Mutations in a minibinder against a DUF7147 protein

The target is a DUF7147 domain-containing protein from Bacillaceae.

Target sequence: MIQRLIELGDGYADIYELCELAKKMPERVIHFVSLRTEKNGRKVTSPAIIMSPSTQGNFQPIYICMEGVPDPESGESKRYELFKKIASEQEHEIKSLIVKSSAEFHEKTLYFQYLIGIFQMNRLIKIH

Starting binder sequence: SRIEKVRKFAKDMLEEQLGILEEHYKEGEISKEEYEELREYAKNNVKEPKEEEIEKIEEEEAAQ

Predicted complex (target, then binder):
Amino acid sequence: MIQRLIELGDGYADIYELCELAKKMPERVIHFVSLRTEKNGRKVTSPAIIMSPSTQGNFQPIYICMEGVPDPESGESKRYELFKKIASEQEHEIKSLIVKSSAEFHEKTLYFQYLIGIFQMNRLIKIH
Amino acid sequence: SRIEKVRKFAKDMLEEQLGILEEHYKEGEISKEEYEELREYAKNNVKEPKEEEIEKIEEEEAAQ
Repeated sequence: MIQRLIELGDGYADIYELCELAKKMPERVIHFVSLRTEKNGRKVTSPAIIMSPSTQGNFQPIYICMEGVPDPESGESKRYELFKKIASEQEHEIKSLIVKSSAEFHEKTLYFQYLIGIFQMNRLIKIH
Repeated sequence: SRIEKVRKFAKDMLEEQLGILEEHYKEGEISKEEYEELREYAKNNVKEPKEEEIEKIEEEEAAQ
């Protein structure tokens, strides 16, 4: 089975797309994740959802909003509050992880490999 | 060089993964057996490029 990080959209609308996906298929969401990092001295977080493996069993989707929103510790964000509301309605805690910024990586595929390893070591996805 | 960047990437990624596991173990979140299993997995899956891969990269750089 292959884990695949799937970037949702560009810019502002991506977190709304993530939340709609989680609402549409609540039985398939196994983790709500907040990827916390720092950009230009500001704390930001990138929401993500880890889905159950496909019924055919050949891959496990992980949807991520790469744009990021202000970290809840540095200020309020309506987009983050929506993400939090959806997680709460589905009785999920948001798993917070401190991660390197994507800007530290020369290629996006290396950043995705990095994130998969972080998820594995935090036991949010299986190592098989 | 590109090869040095790939080697540094693998080394840095492994160090970070092992650090995460050690903290989980120290905090009692995983057993010694889980720690050792995940540690061995990380070592085997975050590897420096093989010699064949290095030769291929060097050939591509030389062909510029």

All structures and effects on binding described here are computed predictions, not laboratory measurements.

The first step is Glu16His, in the binder's first helix. The glutamate forms a salt bridge with target Lys100, hydrogen-bonds to Tyr114 and rests against Tyr114 and Ile118. The mutation is predicted to leave the binder holding the target less tightly, so the starting design remains the running best. No reliable bound arrangement emerges, perhaps because histidine lacks the negative charge that suits Lys100.

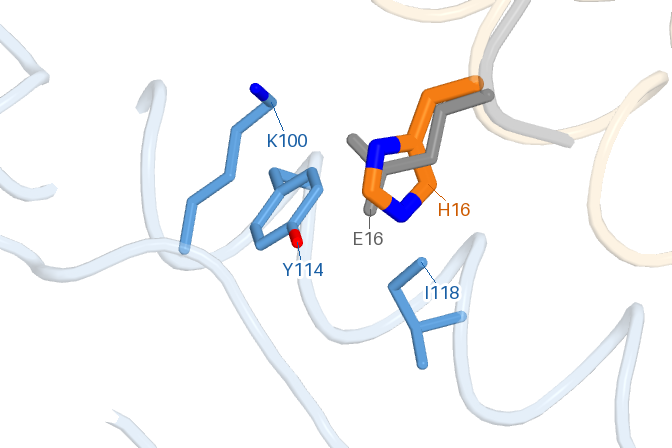
Glu16His, with the old side chain gray, the new one orange, and target Lys100, Tyr114 and Ile118 blue. These views use one predicted model apiece and draw its polar contacts as dashes; only those that persist from model to model count as bonds in the text.

Gln17Met changes the next binder residue, which lies against target Gly117 and Met121. Carrying it, the binder is expected to attach more firmly, and it becomes the running best. Methionine keeps both contacts, while binder Lys5 gains target His106 and binder Met13 gains target Gln113. A nonpolar chain probably suits this greasy patch better than an amide does.

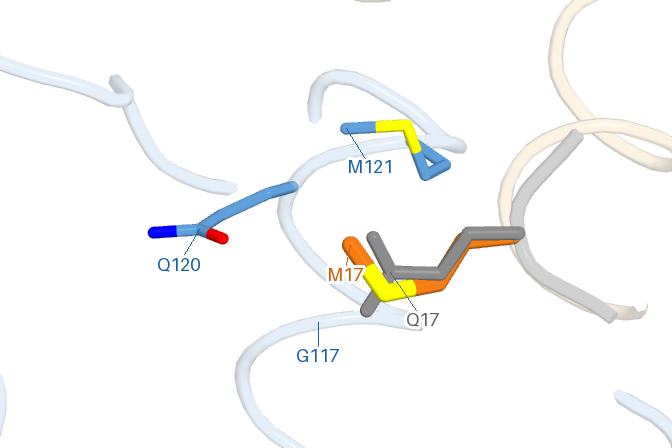
Gln17Met beside target Gly117, Gln120 and Met121.

Glu16His is next applied to the Met17 design, where the glutamate touches target Tyr114 and Ile118 and hydrogen-bonds to the tyrosine. In the model, it makes for a worse binder and is dropped. Histidine preserves those interactions, and binder Glu29 gains a salt bridge to target Arg123, so the contacts do not explain the loss.

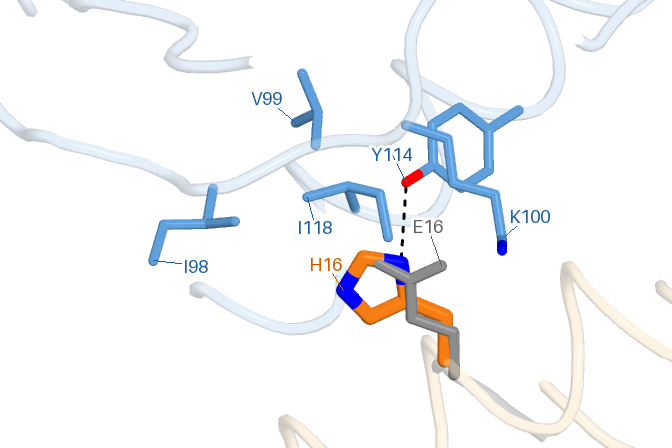
Glu16His near target Ile98, Val99, Lys100, Tyr114 and Ile118.

Ile30Glu alters the loop between the binder's helices, where isoleucine leans on target Arg123. This variant's predicted binding is far weaker than that of the running best. Glutamate does form a salt bridge with Arg123, but the charge pair apparently cannot replace nonpolar packing against the arginine.

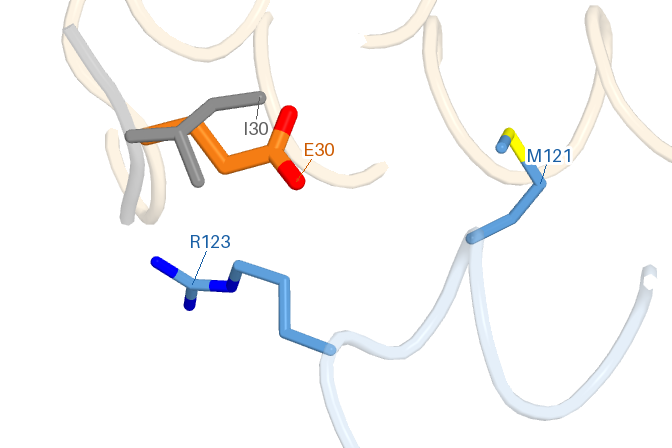
Ile30Glu beside target Met121 and Arg123.

His24Thr replaces a first-helix residue that hydrogen-bonds to target Asn122. It is predicted to leave the binder much less tightly bound. Threonine only grazes target Met121 and Arg123, and is probably too short to reach Asn122. A new salt bridge from binder Glu29 to target Arg123 does not compensate.

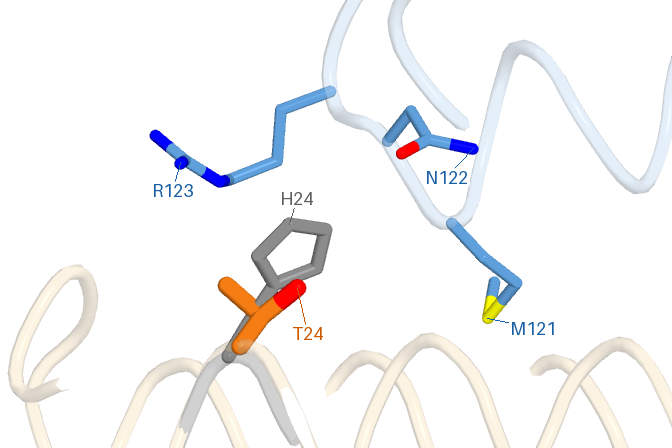
His24Thr with target Met121, Asn122 and Arg123.

Ile20Trp falls one turn earlier, where isoleucine nestles against target Ile118 and Met121. With tryptophan, the binder is expected to attach far less firmly. The model cannot place it with confidence, which suggests that the bulky ring does not fit this space.

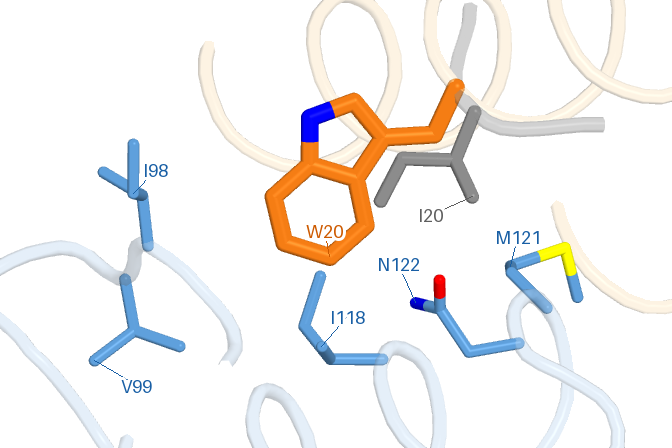
Ile20Trp among target Ile98, Val99, Ile118, Met121 and Asn122.

Leu38Pro changes a second-helix residue that touches target Met121, Arg123 and Ile127. By prediction, it makes for a much worse binder. Proline retains Met121 and Ile127, but binder Tyr41 loses target Gln120, hydrogen bond included, and binder Ala42 loses target Met121. Lacking a backbone amide hydrogen, proline likely distorts the helix and displaces the following turn.

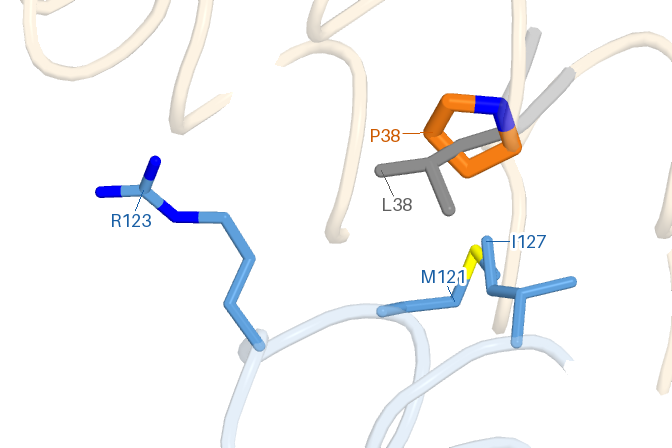
Leu38Pro beside target Met121, Arg123 and Ile127.

Met17Leu returns to the binder position facing target Gly117 and Met121. The variant's computed binding is weaker than that of the running best, so methionine stays. Leucine keeps both contacts and adds target Ile118, which binder Ile20 then loses. Being nonpolar is evidently not enough: a branched chain may crowd its neighbor where flexible methionine fits.

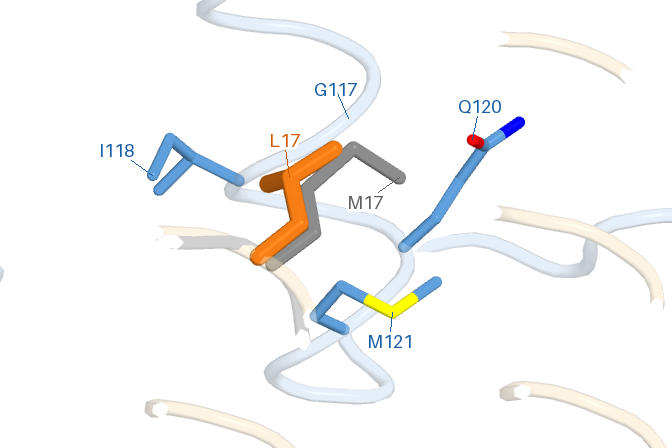
Met17Leu with target Gly117, Ile118, Gln120 and Met121.

Leu21His replaces another first-helix residue resting on target Met121. The prediction is that it leaves the binder holding on far less tightly. No dependable complex results, plausibly because a polar ring is a poor partner for the methionine's nonpolar surface.

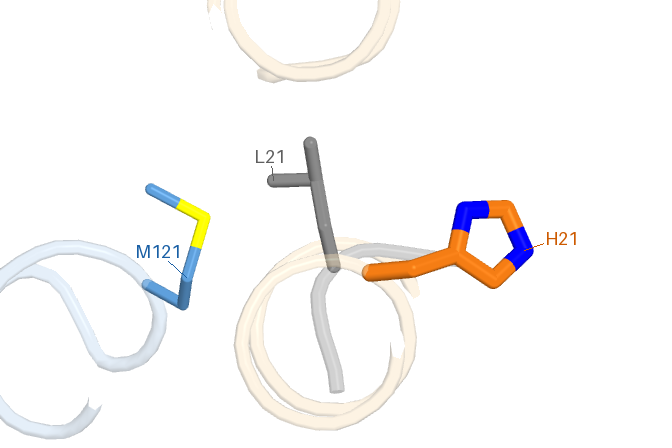
Leu21His near target Met121, with the variant laid onto the earlier design's pose.

Tyr41Thr alters the second helix, where tyrosine lies against target Gln120 and Ile127 and hydrogen-bonds to the glutamine. Carrying threonine, the binder is expected to attach much less firmly. Its placement becomes uncertain. Threonine has a hydroxyl too, but presumably lacks the reach and broad surface that the ring provides.

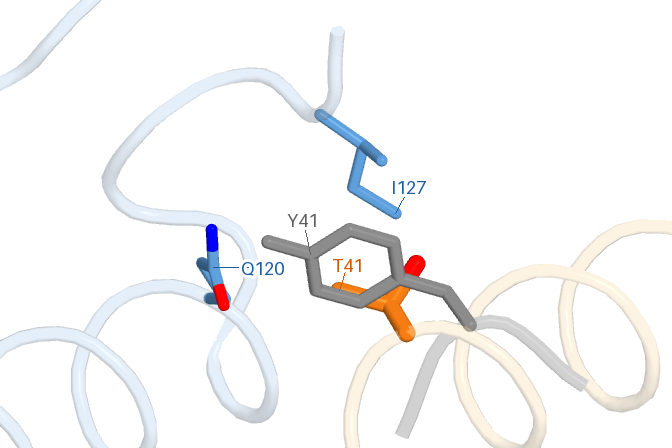
Tyr41Thr beside target Gln120 and Ile127.

Met13Val shortens a first-helix side chain that touches target Gln113 and Tyr114. In the model, it makes for an essentially unchanged binder and is not kept. Valine contacts only Tyr114, suggesting that the reach to Gln113 from here matters little.

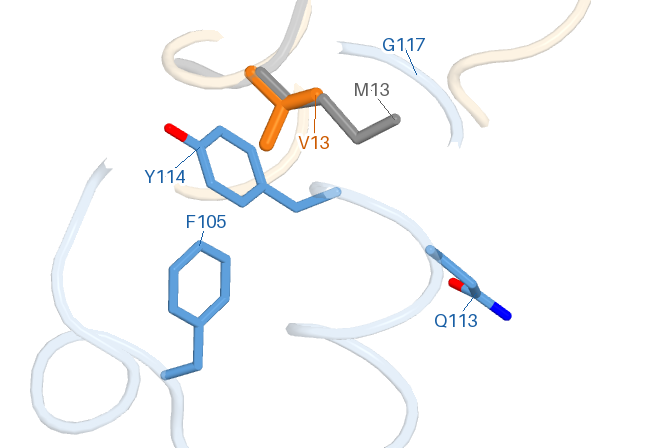
Met13Val with target Phe105, Gln113, Tyr114 and Gly117.

Glu34Asp shortens a second-helix residue that forms a salt bridge with target Arg123. Predicted binding is about on par with that of the running best, which stands. Aspartate makes no steady contact, so this bridge seems to contribute little, as is common for charge pairs exposed to water.

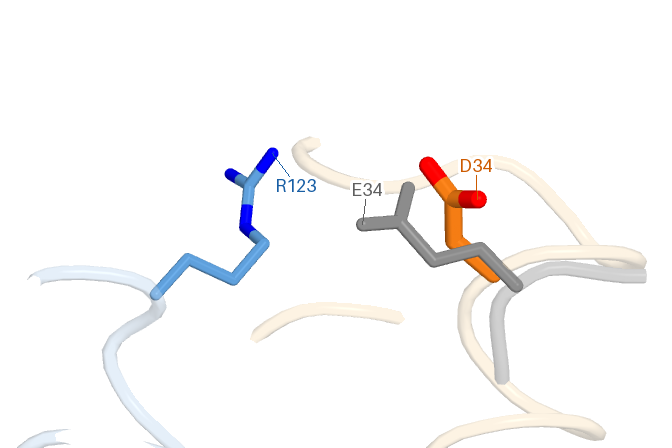
Glu34Asp near target Arg123.

Phe9Glu replaces a first-helix ring that sits against target Phe105 and Leu110. It is predicted to leave the binder more tightly bound, and joins Gln17Met in the running best. Glutamate touches target Phe105 and His106 and hydrogen-bonds to both the backbone and side chain of His106. Binder Met13 also gains target Leu110, and the backbone of binder Asn45 hydrogen-bonds to target Gln113. The carboxylate probably satisfies donors in this target loop that phenylalanine cannot.

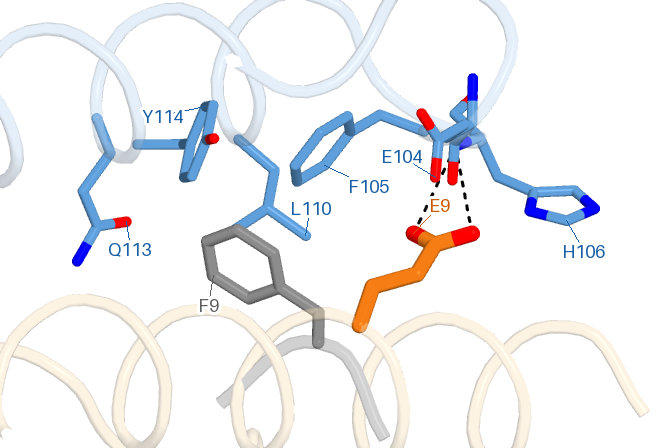
Phe9Glu among target Glu104, Phe105, His106, Leu110, Gln113 and Tyr114.

Glu27Lys reverses a first-helix charge that has no steady contact with the target. With lysine, the binder is expected to attach about as firmly, and the mutation is set aside. The new side chain also finds no partner, likely being too distant to matter.

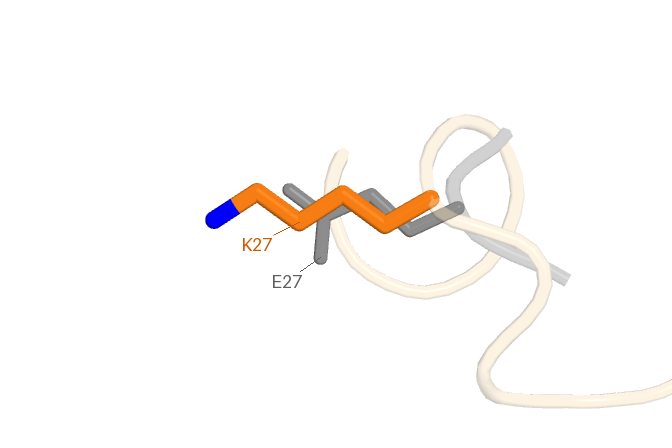
Glu27Lys, with no target residue close enough to draw.

His24Asn substitutes an amide for the binder ring that hydrogen-bonds to target Asn122. By prediction, it makes for a far worse binder. Asparagine bonds instead to the backbone of target Met121, while binder Arg2 and Glu29 gain hydrogen bonds to target His106 and Arg123, respectively. Threonine and asparagine both forfeit the Asn122 bond, which suggests that histidine's reach to this partner is important.

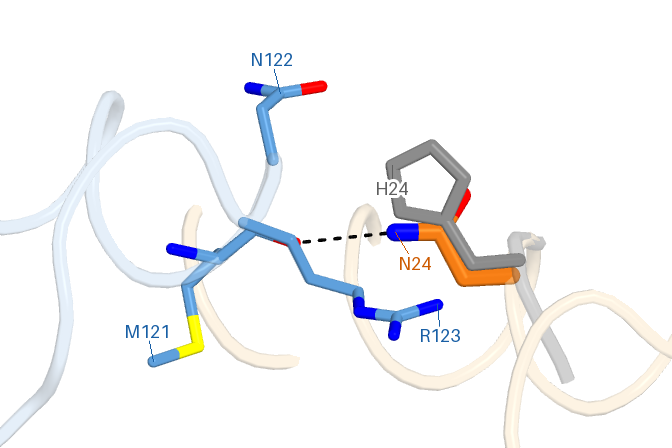
His24Asn with target Met121, Asn122 and Arg123.

Ile57Val trims a second-helix residue with no consistent target contact. Computed binding roughly matches that of the running best, and isoleucine stays. Valine just brushes target Glu107, and binder Arg2 hydrogen-bonds to the backbone of target His106. Both changes appear too peripheral to count.

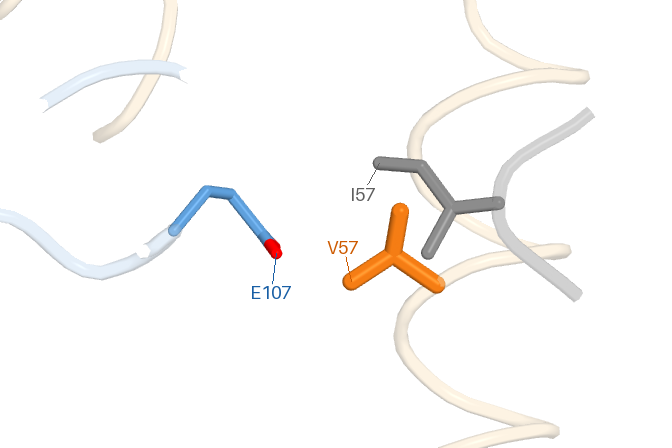
Ile57Val near target Glu107, with the old binder laid onto the new pose.

Pro49Ile changes another second-helix residue with no consistent target contact. It is predicted to leave the binder holding the target more tightly, and is carried forward. Isoleucine settles against target Gln113, and binder Glu53 now touches and hydrogen-bonds to target Thr109, though it nears the like charge of Glu107. Binder Glu9, Met13 and Leu38 lose packing against target His106, Gln113 and Met121, respectively. The gain may come from the new contacts, a more regular helix without proline, or both.

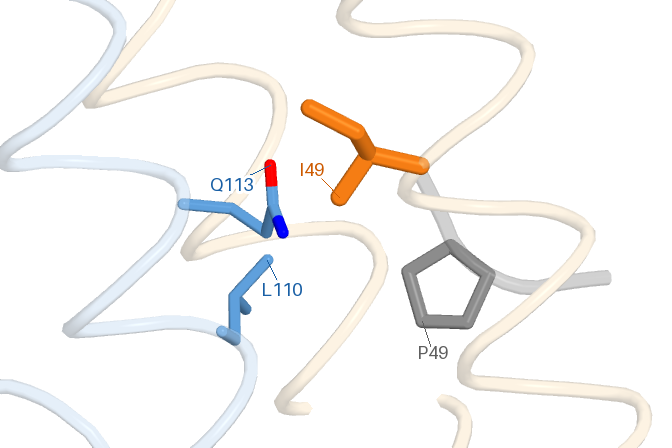
Pro49Ile near target Leu110 and Gln113, with the old binder laid onto the new pose.

The best design overall is Phe9Glu+Gln17Met+Pro49Ile, which has a confidently modelled interface and is predicted to bind far better than the starting design.

Final binder sequence: SRIEKVRKEAKDMLEEMLGILEEHYKEGEISKEEYEELREYAKNNVKEIKEEEIEKIEEEEAAQ

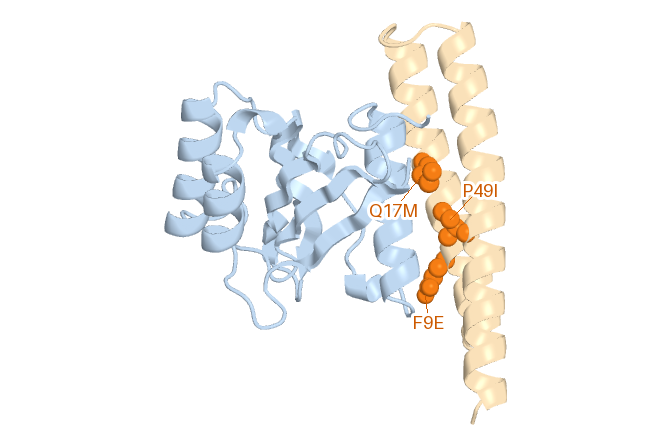
The final complex, with the target pale blue, the binder pale orange and the side chains of Phe9Glu+Gln17Met+Pro49Ile as orange spheres.

The predictions favor a binder that covers target Gly117, Ile118 and Met121 with well-fitted nonpolar side chains: methionine at binder position 17, isoleucine at 20 and leucine at 21. Binder Ile30 and Leu38 extend this packing to target Arg123 and Ile127. Around that core, they favor polar groups with the right reach: binder Glu9 for target His106, Glu16 for target Lys100 and Tyr114, His24 for target Asn122, and Tyr41 for target Gln120. Isoleucine at binder position 49 adds packing against target Gln113, while binder positions 13, 27, 34 and 57 tolerate the substitutions tried.

The changes to avoid in the binder, according to these predictions, are histidine at 16 or 21, leucine in place of Met17, great bulk at 20, shorter side chains at 24 or 41, and proline at 38 or 49. An added salt bridge to target Arg123 is no assurance of improvement when it comes at the cost of existing packing or a well-placed hydrogen bond.